# Helices against an EF-hand protein

A methionine of the target touches three aromatic rings of the starting binder: a tyrosine, a tryptophan and a phenylalanine. The target is an EF-hand domain-containing protein from Osteoglossocephalai, and its partner is a 94-residue minibinder. Every structure and binding effect here is computed, and none has been tested experimentally.

Target: MPSNQNIQGGKAFGLLKDQQREKLEEINKEYLEDQKYSDEEDLAEKLDSFKNKYAEFDLNDQGEIDMMGLKRMMEKLGVPKTHLEMKKMISEVTGGSSDTINYRDFVKMMLGKRSAVLKLVMMFEDKANGASCKPDGPPPKRDIASLP

Starting design: DSDDDEWIEEWLDEIEELLDDEDLDDDELYQLAIQLAKYRIYFQRGRYRSDKIRRRANKLLEKLDKRLEERGAYALWFKVQIYIDILEERIRRR

This is the structural model for those sequences.
């Protein structure tokens, strides 16, 4: 009796989104327990931001970012790209192994050797808000901040 | 603060010179993109009120986009856009 399933589209979509989000939380827990990332500063905050941002994409049934989801996000951000450009983006992010970006690919991209960039973003927010922070260690390194 | 505006204009002068005169590596391009995004976000929030600085920052972001496309650095460009969106969202919440 497949005819009744058409009426339930809204509820099925909500359950799918809940399951997708739960799966992202499980993956984040894996990262938080992984010794390879034990020296990553503010890892829990970073992973929470990545999870929330990834979930803002229109994910496919597998919970991954496909061409359509990528296209819609680029349009939402006001920076549309051509189909060929987006194919290249997916290929570079996945290393050519997939036509979709899964959450682990997304986290790997965001945490790469430039994870210090997210630190700079967080520092900029603290400065703009006038937050008072006690010195706790050496100041973050800023490659471009050395420009005169 | 007017001292911030002068500092930003001088800083933008240096970024523009760097973008015009020399190929940056991917790390340097990424750092430049994040710095320029900070100023774009502050214009959106009204912290930098000069139309001149806002137009310059947007122009330099367009130059940076072109440089990233010429190098085929699409994943780096994507990462930059995501970081900008995360930063804008965090600022809106605060």
């Amino acid at each position: 009796m497949p005819s009744n399933q058409n009426i339930q589209g809204g509820k099925a979509f909500g359950l799918l989104k809940d399951q997708q989000r739960e799966k992202l939380e499980e993956i984040n827990k894996e990262y938080l327990e992984d010794q390879k990332y034990s020296d990553e500063e503010d890892l829990a905050e970073k992973l929470d931001s990545f999870k929330n941002k990834y979930a803002e994409f229109d994910l496919n049934d597998q919970g991954e970012i496909d061409m359509m989801g990528l296209k819609r996000m680029m349009e939402k951000l006001g920076v549309p790209k051509t189909h060929l450009e987006m194919k290249k983006m997916i290929s570079e992010v996945t290393g050519g192994s997939s036509d979709t970006i899964n959450y682990r690919d997304f986290v790997k991209m965001m945490l790469g050797k430039r994870s210090a960039v997210l630190k700079l973003v967080m520092m900029f927010e603290d400065k703009a808000n006038g937050a008072s922070c006690k010195p706790d260690g050496p100041p973050p390194k800023r490659d471009i901040a050395s420009l005169p | 603060d007017s001292d911030d505006d002068e500092w930003i204009e001088e800083w933008l002068d240096e970024i523009e010179e760097l973008l015009d005169d020399e190929d940056l590596d991917d790390d340097e391009l990424y750092q430049l993109a994040i710095q320029l995004a900070k100023y774009r976000i502050y214009f959106q929030r009204g912290r930098y009120r000069s139309d001149k600085i806002r137009r310059r920052a947007n122009k330099l972001l367009e130059k940076l986009d072109k440089r990233l496309e010429e190098r085929g650095a699409y994943a780096l460009w994507f990462k930059v856009q995501i970081y900008i969106d995360i930063l804008e969202e965090r600022i809106r919440r605060r």

That methionine is target M89. Substitutions always belong to the binder, and each design is made from and compared with the running best, initially the starting design.

## Helix 4 and its approach

Binder K79 lies against target M109 and M110, hydrogen-bonding to the M109 backbone. Is K79R a neutral change?

Result: Yes, it is predicted to be about neutral and is set aside. Arginine adds hydrogen bonds to the backbones of target M110 and L111, but the pose shifts and binder I82 and D85 lose their packing against target K53, perhaps cancelling the gain.

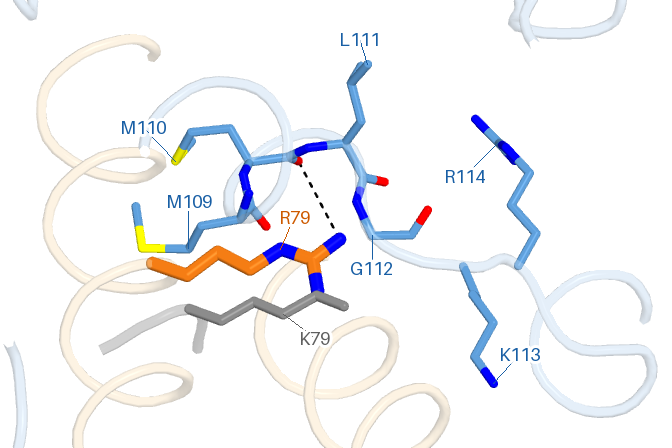
K79R near target M109, M110 and L111, with the old side chain gray, the new orange and the target's residues blue. These views use one predicted model apiece and draw its polar contacts as dashes; the text follows the consensus of the predictions, so the two can differ.

Binder G72, in a loop, only grazes target E92. Would we regret ordering G72W?

Result: Probably; predicted binding gets worse. No reliable pose emerges. The loop may need glycine's flexibility or lack room for tryptophan.

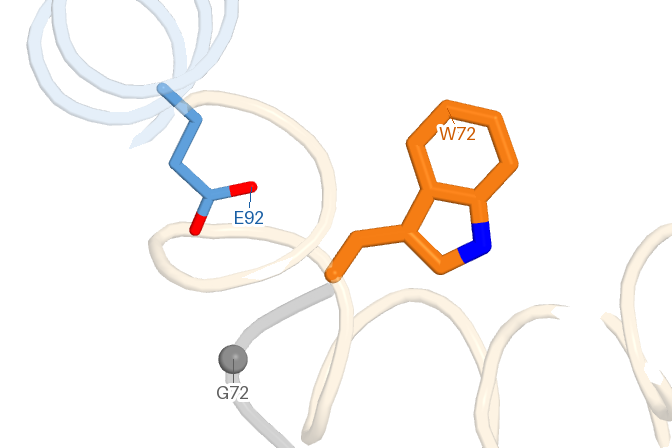
G72W beside target E92, with the variant laid onto the earlier design's pose.

Binder Y74 rests against target E85, K88, M89 and E92, and its backbone hydrogen-bonds to E92. Does Y74T do anything to binding?

Result: Yes, it weakens predicted binding, and the binder's placement becomes uncertain. Threonine is probably too short to cover the surface the ring spans.

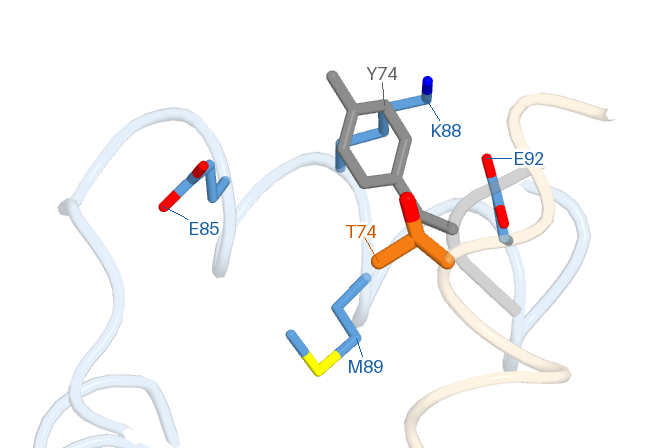
Y74T among target E85, K88, M89 and E92.

Binder F78 nestles among target F57, L70, M74, M89 and M109. What is the likely effect of F78V?

Result: A large predicted loss, with no dependable pose. Valine is hydrophobic too, but would presumably leave much of this pocket empty.

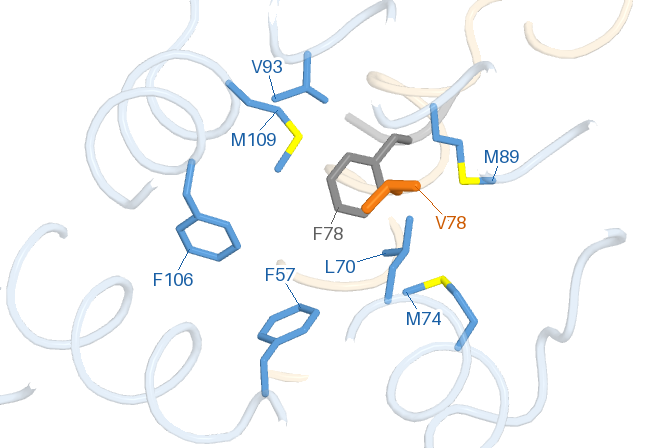
F78V amid target F57, L70, M74, M89 and M109.

On helix 3, binder E69 forms a salt bridge with target K81 but sits near the similarly charged target E85. Is E69M neutral?

Result: No, it is predicted to be beneficial and becomes the running best. The pose shifts, and methionine merely brushes both residues. Removing the repulsion may be worth more than keeping the salt bridge.

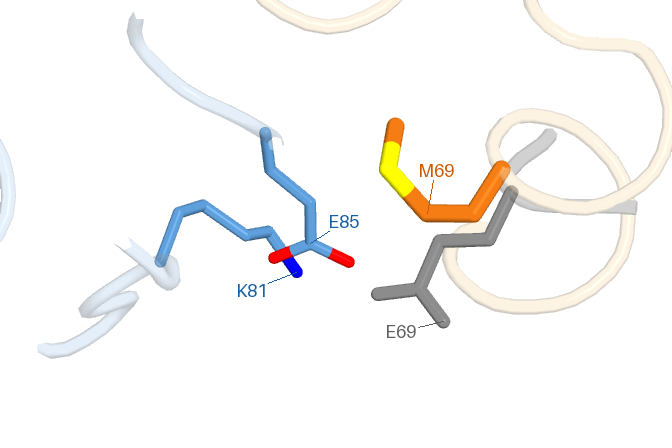
E69M beside target K81 and E85.

## The faces of helices 2 and 4

Binder Q31 and I41, on helix 2, have no consistent target contact here, while K79 rests on target M109 and M110. Would we regret ordering Q31I/I41A/K79R?

Result: No, predicted binding improves, and all three join E69M in the running best. In a shifted pose, I31 meets target L120 and M123, A41 has no regular partner, and R79 hydrogen-bonds to the backbones of target M109 and L111. Binder Y42 also picks up target D143 and I144. The new hydrophobic packing is a plausible cause, since K79R alone is neutral in the starting design, but the contributions cannot be separated.

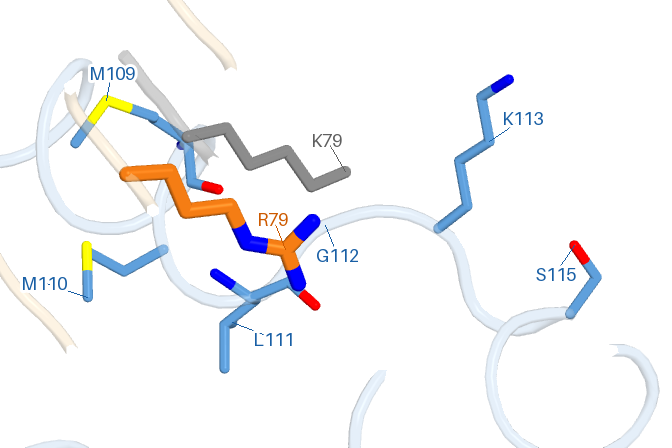
K79R near target M109, M110 and L111.

Binder A75 touches target E92 and bonds to it through its own backbone. R79 holds the target's backbone, while D85 contacts target L77 and forms a salt bridge with target K53. Does A75I/R79H/D85G do anything to binding?

Result: Yes, it greatly weakens predicted binding, leaving no trustworthy pose. Isoleucine may crowd a close contact, histidine may fall short, and glycine removes a charge and tends to loosen helices. Any of these could be responsible.

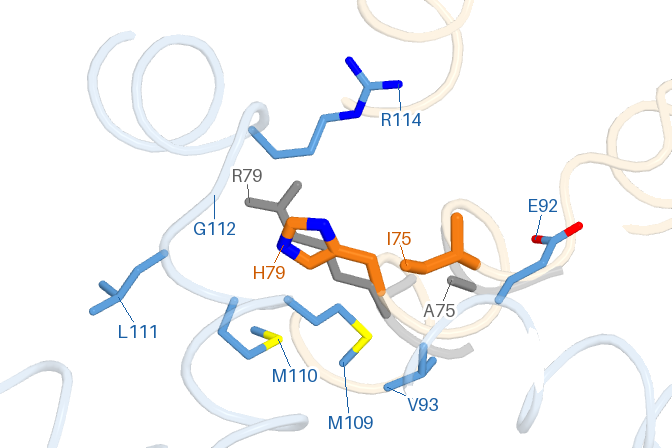
R79H and A75I near target E92, V93, M109 and M110.

Binder Y74 still spans target E85, K88, M89 and E92. What should we expect from Y74E?

Result: A large predicted loss, without a settled pose. Like threonine, glutamate gives up the ring, and it probably adds repulsion from target E85 and E92.

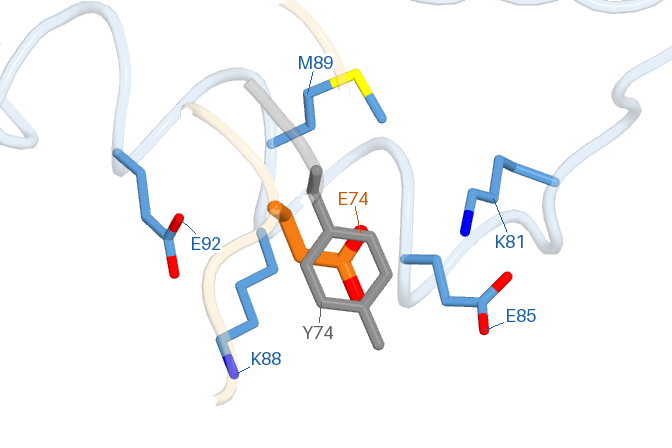
Y74E among target E85, K88, M89 and E92.

Binder I86 sits against target S49, F50 and K53. Is I86Q neutral for binding?

Result: No, it is predicted to be strongly detrimental. Glutamine hydrogen-bonds to target S49 but loses F50, and the shifted pose separates binder I31 from target L120. The new bonds apparently cannot repay the lost hydrophobic packing.

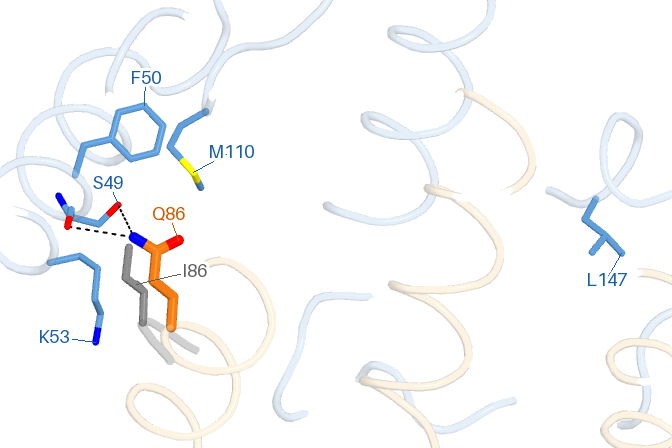
I86Q beside target S49, F50 and K53.

Binder Q81 just skims target V79. Would we regret ordering Q81F?

Result: Probably; modelled binding gets worse. Phenylalanine does settle against target V79, but the pose moves, parting binder W11 from target F124 and binder Y42 from target D143. The local gain may cost more elsewhere.

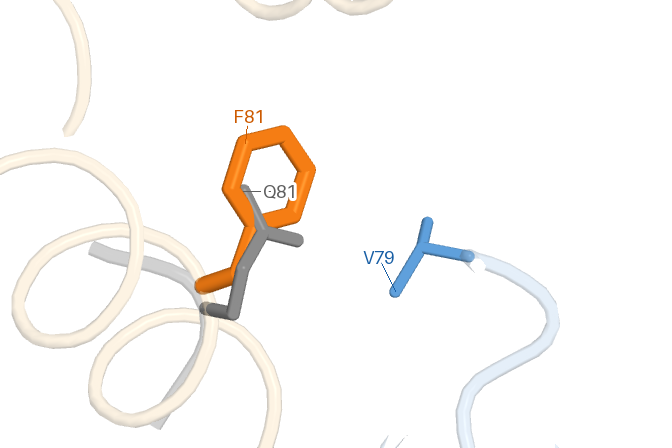
Q81F beside target V79.

Binder F78 fills its hydrophobic pocket, D85 pairs with target K53, and L87 has no lasting contact. Does F78M/D85Q/L87E affect binding at all?

Result: Yes, it sharply weakens predicted binding. As the pose shifts, M78 gains target I101 but loses M74 and M89. Q85 keeps target L77 without the salt bridge, and E87 finds no steady partner. Losing the ring, the charge pair or both could explain the drop.

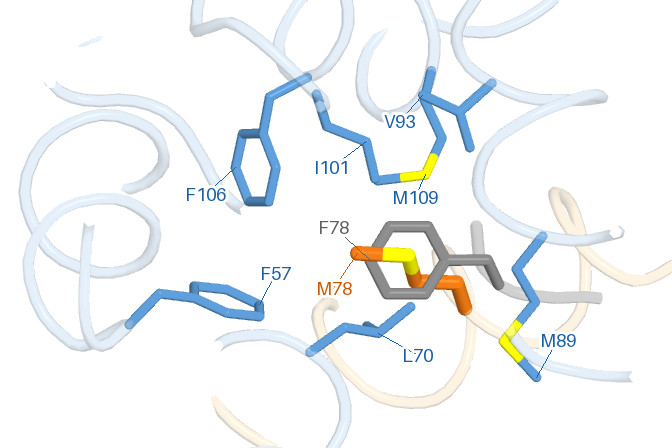
F78M amid target F57, L70, M89, I101 and M109.

Binder E14, on helix 1, touches target K127, while A75 meets target E92 and I86 meets target S49, F50 and K53. What is the likely effect of E14D/A75N/I86L?

Result: A large loss in computed binding. In an altered pose, D14 meets target K141 instead, N75 retains target E92, and L86 loses target S49. Binder Y74 and R79 also give up some contact. Side-chain shape may matter along helix 4, though no single substitution can be blamed.

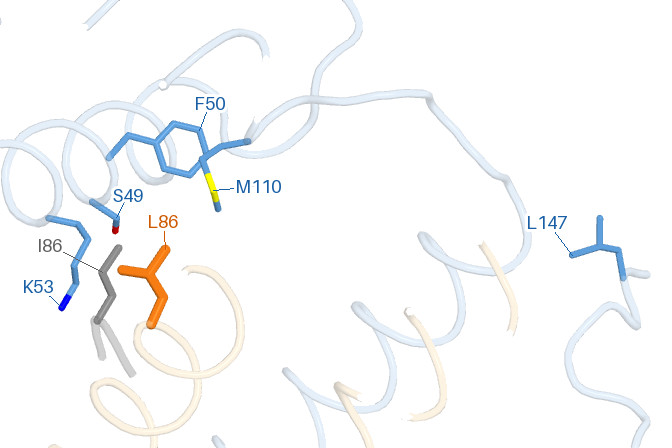
I86L beside target S49, F50 and K53.

## Around the target's C-terminal stretch

Binder D27 touches target K119, Y39 lies on target P138, and Y42 meets target P140, D143 and I144. Is D27A/Y39L/Y42F neutral?

Result: No, it is predicted to be highly detrimental, and no clear pose forms. Aromatic rings often stack well on proline, so losing Y39 may matter, but so may the missing D27 charge or Y42 hydroxyl.

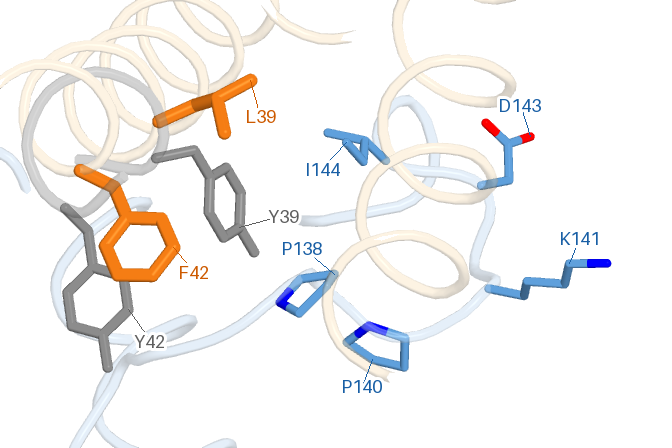
Y42F and Y39L near target P138, P140, D143 and I144.

Binder Y83 makes only glancing contact with target M110 and L147. Would we regret ordering Y83A?

Result: No, predicted binding improves, and Y83A joins the running best. Alanine meets target P148 in a shifted pose, although some contacts go, including binder R79's hydrogen bond to target L111. Removing an underused ring may let the target's tail fit more closely.

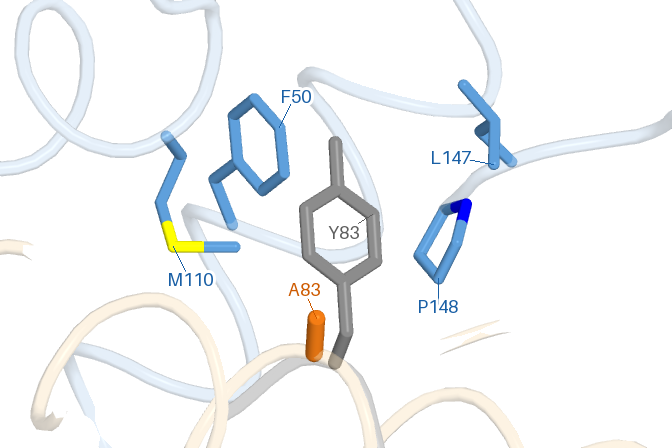
Y83A near target M110, L147 and P148.

Binder D4 touches target P138, whereas D3 and L87 have no persistent partners. Does D3E/D4Y/L87K do anything to binding?

Result: Yes, it weakens predicted binding. Neither E3 nor Y4 holds a contact, and K87 scarcely reaches target P148. The lost proline contact may contribute, as may removing a negative charge from the start of a helix, where such charges are usually stabilizing.

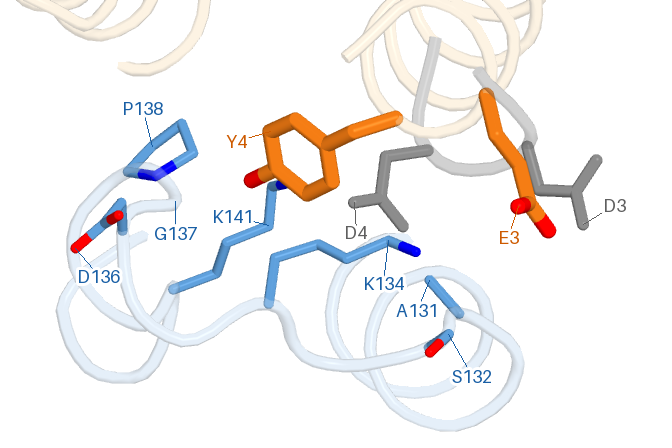
D4Y and D3E near target D136, G137 and P138.

Binder L18 lightly touches target M123. What is the likely effect of L18I?

Result: No real change is predicted, so the running best stays. Isoleucine contacts target M123, F124 and K127, and the contacts do not explain why this brings no gain.

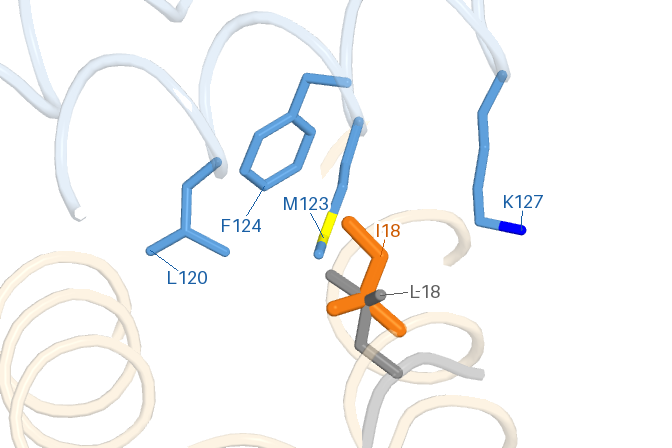
L18I near target M123, F124 and K127, with the old binder laid onto the new pose.

## The whole interface

The overall best carries Q31I/I41A/E69M/K79R/Y83A. It is predicted to bind far better than the start, with a confidently modelled interface.

Final design: DSDDDEWIEEWLDEIEELLDDEDLDDDELYILAIQLAKYRAYFQRGRYRSDKIRRRANKLLEKLDKRLMERGAYALWFRVQIAIDILEERIRRR

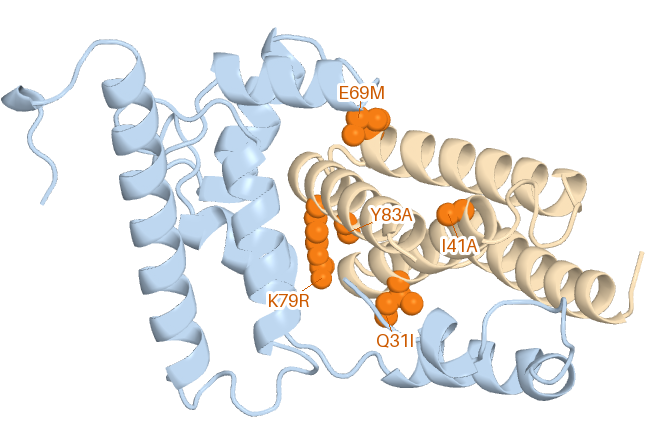
The final complex, with the target pale blue, the binder pale orange and side chains that differ from the start as orange spheres.

What does this target want from a binder? The predictions favor a hydrophobic face on helix 4, with aromatic F78 in the methionine-rich pocket, aromatic Y74 across target M89, and branched, nonpolar I86 against target F50. Binder W77 and I82 complete that face, though neither is varied. Around it, small A75 sits by target E92, R79 bonds to the target's backbone, and acidic D85 and E89 pair with target K53.

At the edges, the predictions favor uncharged methionine at binder position 69 and small alanine at 83. They also support hydrophobic I31, which ends up against target V117 and L147, and keeping binder Y39 and Y42, although that evidence comes from combined substitutions. They argue against shrinking the aromatic anchors, placing an acid at 74 or a polar side chain at 86, and adding bulky rings at 72 or 81.